# Editing a minibinder against a Bacillota flavin-nucleotide-binding protein

Target, a flavin-nucleotide-binding protein from Bacillota: MLPDKVRKLFQEHLWYIATYGDEPNVVPVGFKCVCDDGRLAIGAVLLETTLENIKANGKIAVSCANPLTGEAYQIKGTAKIVTEGEAYEHYQKLTEDTFKGTMSLKCAVIITPEKLINCSPNEHNKEDISL

Starting minibinder, 91 residues: QPPYTEEEAISKSKEIIKKYDDGKYSFLKSLGTNEFKNNNGDPIIILTAIVKSKDGKYAQAKVFFFQDGDFNVQTEQLESYQEILKQLLNQ

This is the structural model for those sequences.
């Protein structure tokens, strides 16, 4: 379970999603949430390479930082692509509403956190918390 | 009519924000426009702005302009940025 301060950080700031195939890939995502069960969810509208990499190996890292304070964490985990269920339906509706039905949600991605790494520029930097 | 020039998008966004959510927000500053294409290749223009709610808090607003002249508004709270935005905007 993610600590409350980490949940707040991830709720309030942009996420950068890292995946890999033959090379690293990093993209920002805005359709994102910290779920009550401790998992992360994103809605994929424009993602392509990220989805290919997840299909290939299921590995993901999520970076989030407060740019004003420097508070930052990396969450590593496994990702699952879904096309049904509450997260999918939520982002499908959000995509339809946001873009007046002119864009389609490709899928939702459910991320199971496995490791939390403090990336803040302070005395706790690189502290590693198994989840 | 879309896509608008940046100046036109700002002007329209001020009008839209004034009426949005029962006038909850006032337009403070444009952060610029961005454009991307929808599934049909038609442009969508997005103006991003800093707005102030009636309770004095700053928020981000995005105004989406579509080819048919319609629009959508989304707002996001900037809870972690309140003090810095106050300093930068209240000079």
């Amino acid at each position: 379970m993610l600590p409350d301060k980490v949940r707040k950080l991830f709720q309030e700031h942009l996420w950068y999603i890292a995946t890999y195939g033959d090379e690293p890939n990093v993209v920002p995502v805005g359709f994102k949430c910290v779920c009550d069960d401790g998992r992360l969810a994103i809605g994929a509208v424009l993602l392509e390479t990220t989805l290919e990499n997840i299909k290939a190996n299921g590995k993901i890292a999520v970076s989030c930082a407060n740019p004003l304070t420097g508070e930052a964490y990396q969450i590593k985990g496994t990702a699952k692509i879904v096309t049904e269920g509450e997260a999918y339906e939520h982002y499908q509706k959000l995509t339809e509403d946001t873009f007046k039905g002119t864009m389609s949600l490709k899928c939702a991605v459910i991320i199971t956190p496995e490791k939390l790494i403090n990336c803040s520029p302070n005395e706790h930097n690189k502290e590693d918390i198994s989840l | 009519q879309p896509p608008y020039t940046e100046e036109e998008a700002i002007s329209k966004s001020k009008e839209i924000i004034k009426k949005y959510d029962d006038g909850k927000y006032s337009f403070l500053k444009s952060l610029g426009t961005n454009e991307f294409k929808n599934n049909n290749g038609d442009p969508i223009i997005i103006l991003t702005a800093i707005v102030k709610s009636k309770d004095g808090k700053y928020a981000q607003a995005k105004v989406f302009f579509f080819q048919d002249g319609d629009f959508n508004v989304q707002t996001e709270q900037l809870e972690s940025y309140q003090e810095i935005l106050k300093q930068l905007l209240n000079q």

The site has two patches. The binder's sheet and an adjoining loop meet the target from Asp97 to Ser104, a helix end and loop containing hydrophobic Phe99 and Met103. The binder's second helix meets target Glu12, His13, Pro67 and Leu68. All structures and outcomes here are computed, not measured.

## Trial 1: N38W and D68L

Once N38W and D68L are introduced, the predicted interaction weakens sharply. Binder Asn38, on the first strand, rests against target Thr102 and Met103, while binder loop residue Asp68 makes no steady contact. The variant has no reliable bound model. Tryptophan may be too bulky here, but either edit could be responsible.

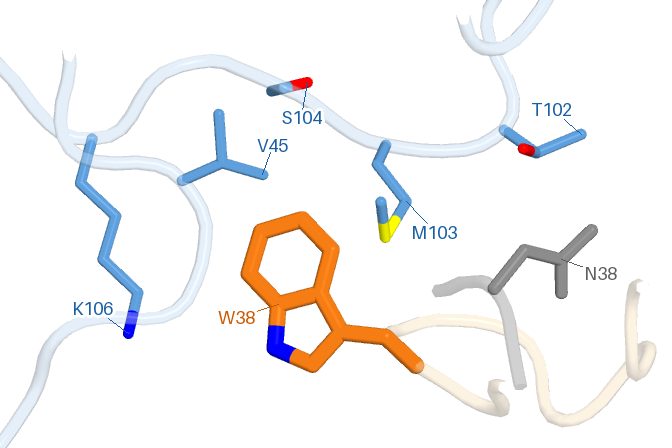
N38W near target Thr102, Met103 and Ser104, with the old side chain gray, the new one orange and the target's residues blue. The close-ups each come from a single predicted structure, whose polar contacts are dashed; only those that persist from model to model count as bonds in the text.

## Trial 2: N38I and I44K

N38I with I44K greatly weakens predicted binding, again leaving the binder's placement uncertain. Binder Ile44, on the second strand, only grazes target Phe99 and Thr102. Lysine there could bring charge into hydrophobic surroundings, while isoleucine removes the polar group at 38. The start remains the working design.

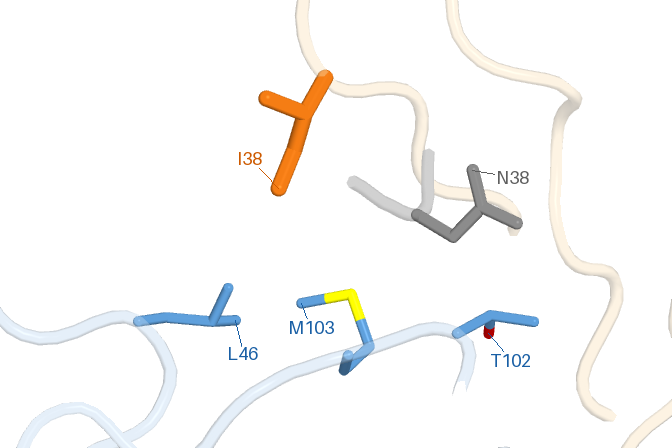
N38I, overlaid on the earlier pose, beside target Leu46, Thr102 and Met103.

## Trial 3: N38D and Q74K

Introduced together, N38D and Q74K are a large improvement for predicted binding. On the binder's fourth strand, Gln74 hydrogen-bonds to target Thr98. Lys74 instead lies against that threonine and forms a salt bridge with target Asp97, a good fit for a long, positive side chain.

Binder Asp38 keeps contact with target Thr102 but not Met103, and binder Asp70 loses its salt bridge to target Lys100. The new charge pair plausibly helps, though this trial cannot divide the credit. Both edits enter the working design.

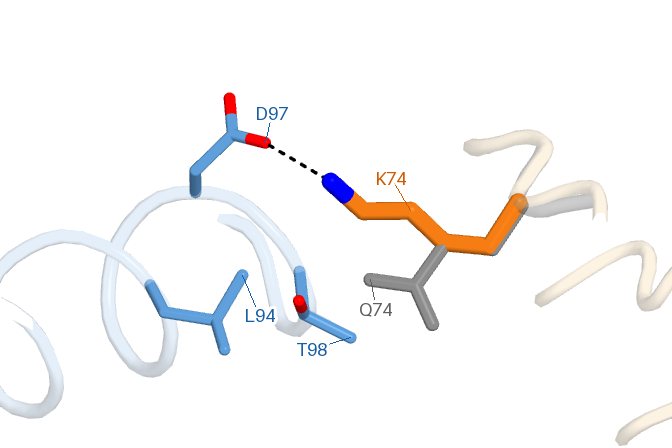
Q74K with target Leu94, Asp97 and Thr98.

## Trial 4: N39T and F66Y

With N39T and F66Y, computed affinity is much worse. Binder loop residue Asn39 hydrogen-bonds to target Ser104 and the backbone of Thr102, and touches Met103. Binder Phe66, on the third strand, lies against target Phe99 and Lys100.

No dependable complex emerges. Branched threonine may disrupt the loop's hydrogen bonds, or the tyrosine hydroxyl may lack room.

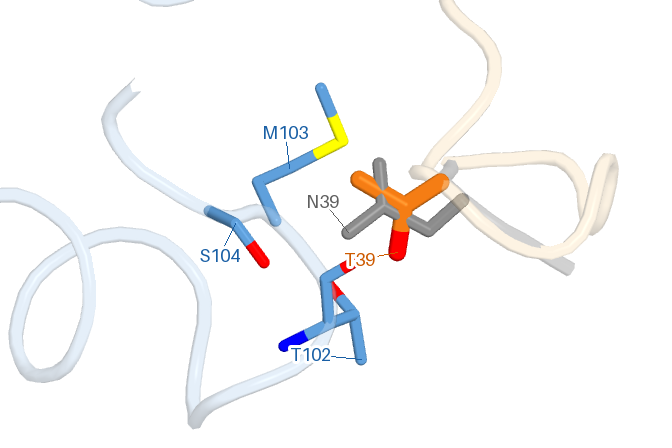
N39T, superimposed on the earlier pose, with target Thr102, Met103 and Ser104.

## Trial 5: D38L and D70S

As for D38L and D70S, modelled binding suffers badly. Binder Asp38 sits against target Thr102, and binder Asp70, on the fourth strand, brushes target Lys100. Losing both carboxylates might reduce attraction to this lysine-bearing loop, but the variant cannot be placed well enough to tell.

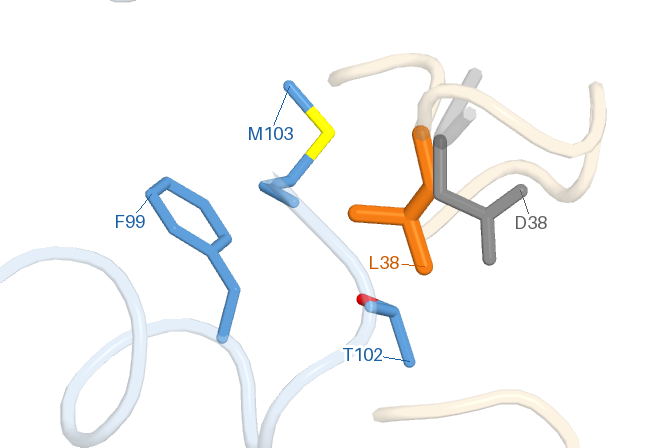
D38L beside target Phe99, Thr102 and Met103.

## Trial 6: N39H and F71P

Placed in the working design, N39H and F71P shift predicted binding very unfavorably. No trustworthy bound arrangement remains. Histidine may fail to reproduce binder Asn39's hydrogen bonds. Binder Phe71 hardly reaches target Lys100, but proline lacks a backbone NH and could distort the fourth strand.

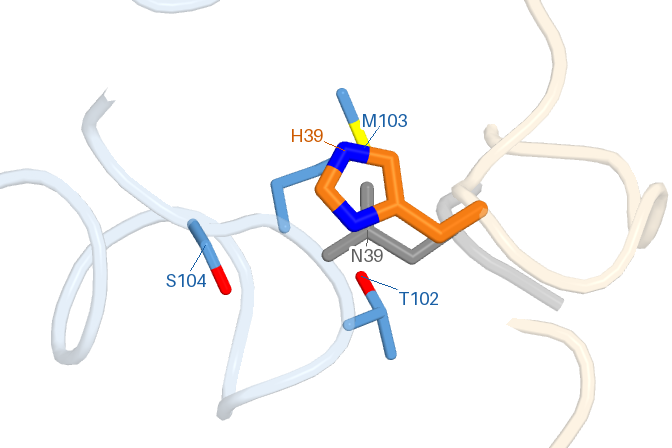
N39H next to target Thr102, Met103 and Ser104.

## Trial 7: K74H

Once K74H is introduced, the predicted interaction weakens. Binder His74 keeps neither the salt bridge to target Asp97 nor the contact with Thr98, and binder Asn39 loses a hydrogen bond to target Thr102's backbone. Histidine is shorter and mostly neutral, so this single edit suggests that lysine's reach and charge matter.

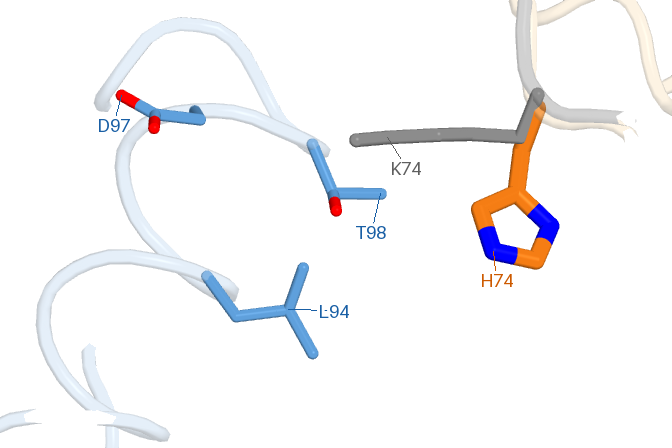
K74H near target Leu94, Asp97 and Thr98.

## Trial 8: S80H

S80H weakens predicted binding to the target. Ser80, on the binder's second helix, hydrogen-bonds to target Glu12. Histidine keeps that bond and adds packing against target Glu12 and His13, so the contacts do not explain the loss. Serine stays.

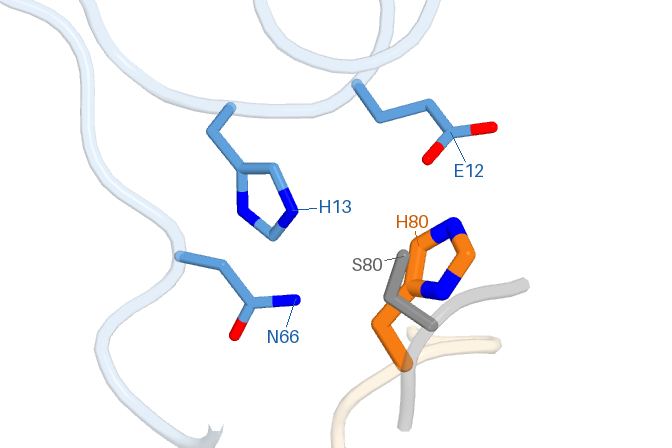
S80H with target Glu12, His13 and Asn66.

## Trial 9: D70Y and F71V

Introduced into this binder, D70Y and F71V are a major setback for predicted binding. Both original residues only skim target Lys100, and the variant yields no convincing complex. Such light contacts explain little, though the edits might disturb the fourth strand's packing.

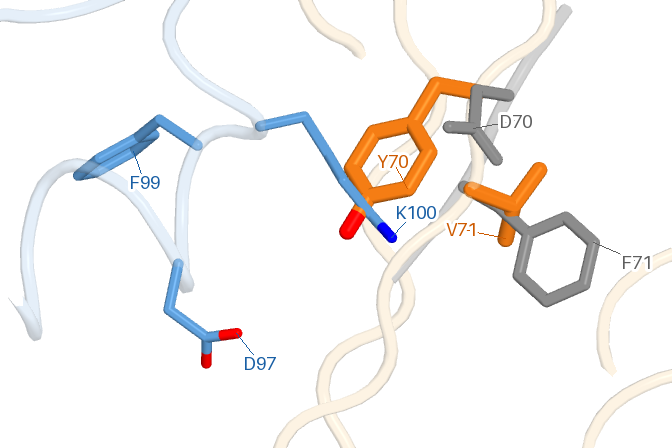
D70Y and F71V, overlaid on the earlier pose, with target Asp97, Phe99 and Lys100.

## Trial 10: Y81L

With Y81L, computed affinity worsens. Tyr81, on the binder's second helix, hydrogen-bonds to target His13 and nestles against His13, Pro67 and Leu68. Leucine retains only the Leu68 contact, probably because it cannot span the patch as an aromatic ring does.

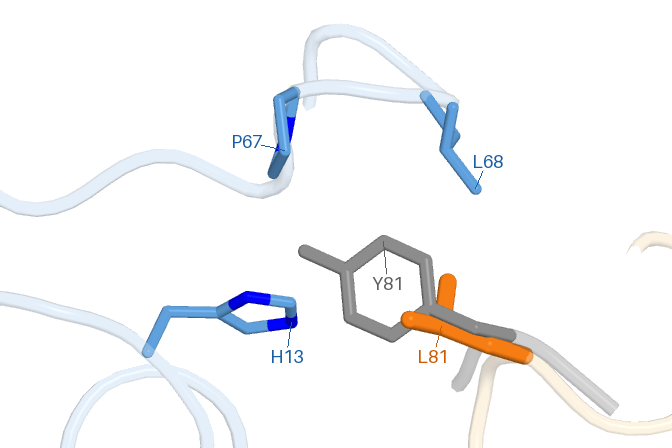
Y81L beside target His13, Pro67 and Leu68.

## Trial 11: D38N and F66L

In the case of D38N and F66L, modelled binding suffers. Binder Asn38 regains target Met103, and binder Leu66 still meets target Phe99 and Lys100. Binder Ile44 also gains contact with Phe99, and binder Asp70 recovers its salt bridge to Lys100.

These gains do not account for the decline. The charge at 38, the ring at 66, or both may matter.

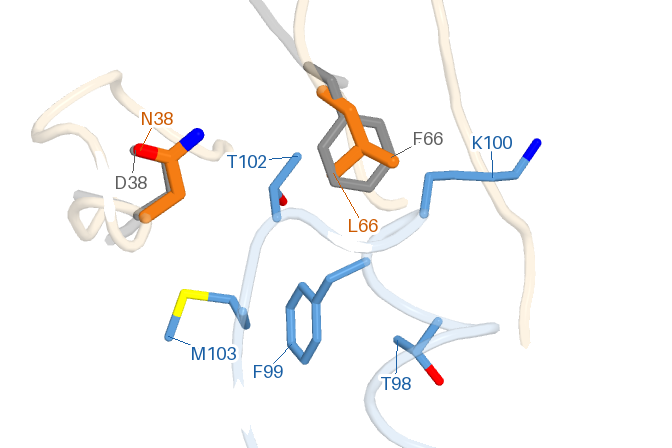
F66L and D38N with target Phe99, Lys100, Thr102 and Met103.

## Trial 12: L78Y

L78Y, placed in the working design, shifts predicted binding favorably. Binder loop residue Leu78 has no steady partner, whereas tyrosine reaches target Glu12, probably extending the interface with its larger ring.

The binder's second helix adjusts too: Ser80 gains a hydrogen bond to target His13, and Glu83 meets target Leu68. Binder Tyr81 switches its hydrogen bond from target His13 to Glu12's backbone and leaves Pro67 and Leu68. L78Y is carried forward.

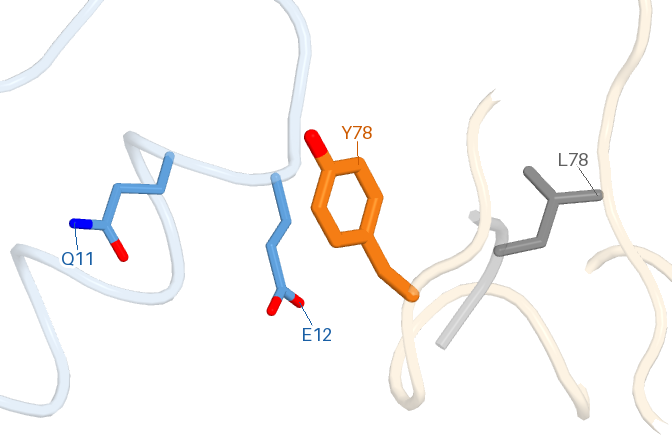
L78Y near target Gln11 and Glu12.

## Trial 13: K37F and K74S

Once K37F and K74S are introduced, the predicted interaction weakens greatly. Binder position 37, on the first strand, only grazes target Met103 with either side chain. Binder Lys74 by now rests on target Thr98 without a steady salt bridge, and serine loses even that contact. Binder Gln87 also leaves target Leu68. Insufficient reach at 74 would agree with trial 7, although K37F may contribute.

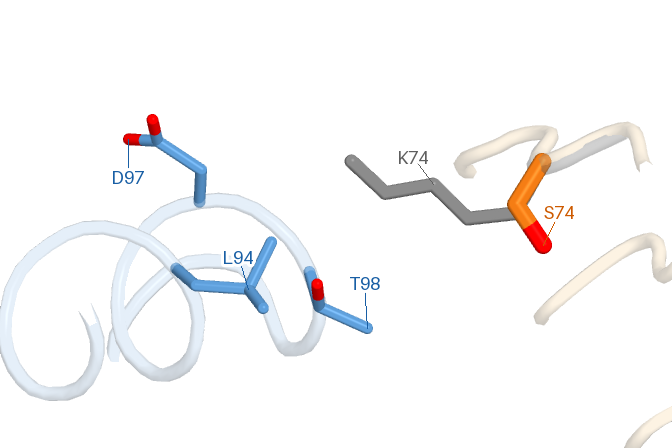
K74S with target Leu94, Asp97 and Thr98.

## Trial 14: F36L and Y81F

F36L with Y81F strengthens predicted binding. On the binder's first strand, Phe36 touches target Phe99 and Met103, while leucine keeps only Phe99. Binder Phe81 stays against target His13 but lacks the hydroxyl for bonding to Glu12's backbone.

Lost contacts do not explain a gain, though trimmer side chains might let the surfaces settle together. Both edits join the working design, with their separate effects unknown.

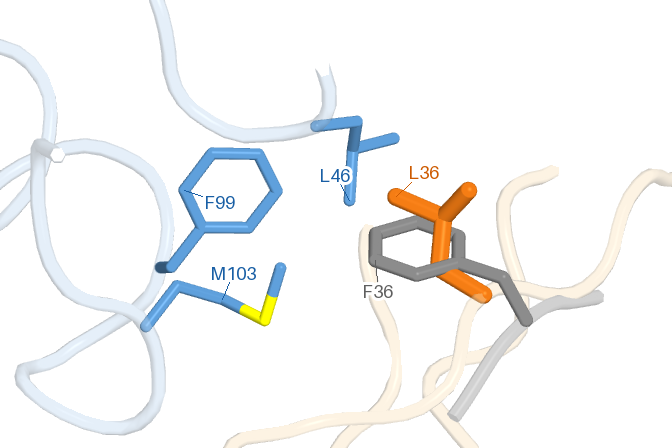
F36L beside target Leu46, Phe99 and Met103.

## Trial 15: I84T

Introduced into this binder, I84T is a setback for predicted binding. Ile84, on the binder's second helix, covers target Pro67 and Leu68. Threonine scarcely reaches Leu68, and binder Phe81 loses target His13. A smaller, polar side chain appears poorly suited to this hydrophobic spot.

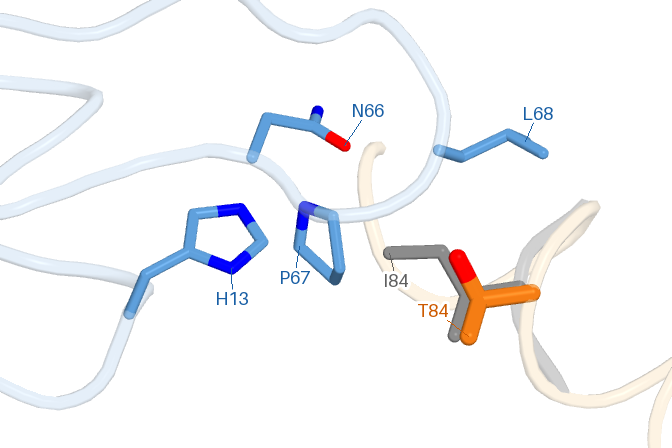
I84T with target His13, Pro67 and Leu68.

## Trial 16: Y78K and Q87A

With Y78K and Q87A, computed affinity worsens. Binder Lys78 still touches target Glu12 and hydrogen-bonds to Gln11's backbone, but approaches the like-charged target Lys32. On the binder's second helix, Ala87 gives up glutamine's contact with target Leu68.

Binder Ser80 trades its bond to target His13 for more contact with Glu12, and binder Phe81 leaves His13. Repulsion and lost packing may both contribute. Neither edit is kept.

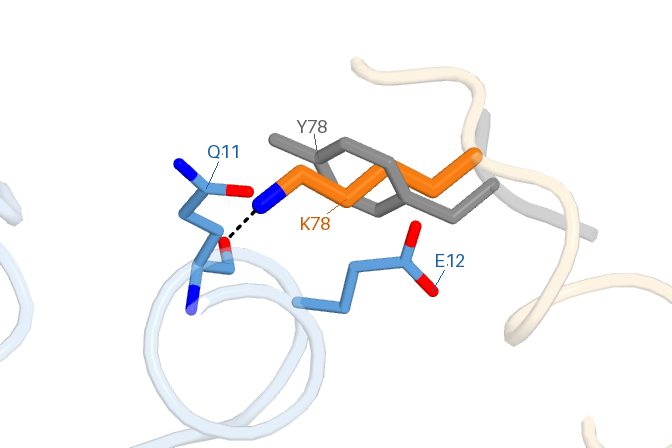
Y78K near target Gln11 and Glu12.

## What this target wants from a binder

The best design carries F36L, N38D, Q74K, L78Y and Y81F. Its interface is confidently modelled, and its predicted binding is far better than the start's.

Final sequence: QPPYTEEEAISKSKEIIKKYDDGKYSFLKSLGTNELKDNNGDPIIILTAIVKSKDGKYAQAKVFFFQDGDFNVKTEQYESFQEILKQLLNQ

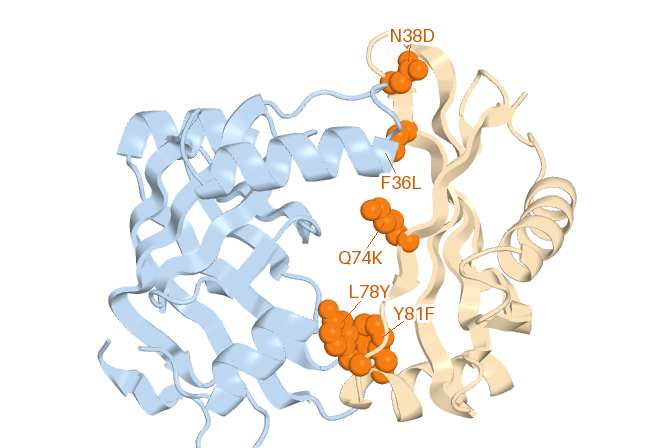
The final complex, with the target pale blue, the binder pale orange and side chains that differ from the start as orange spheres.

Around target Phe99, the predictions favor a hydrophobic surface made of binder Leu36, Phe64 and Phe66, with Ile44 against target Met103. Polar binder residues border it: Asp38 meets target Thr102, Asn39 and Asn72 hydrogen-bond to the target's backbone, and long, positive Lys74 reaches target Thr98.

At the other patch, they favor aromatic rings at binder positions 78 and 81 against target Glu12 and His13, a small hydrogen-bonding serine at 80, and hydrophobic Ile84 over target Pro67 and Leu68.

They disfavor shorter side chains at binder position 74, histidine at 80, leucine at 81 and threonine at 84. Paired edits also argue, less specifically, against hydrophobic residues at 38, lysine at 44 or 78, and replacing Asn39, Phe66, Asp70 or Phe71.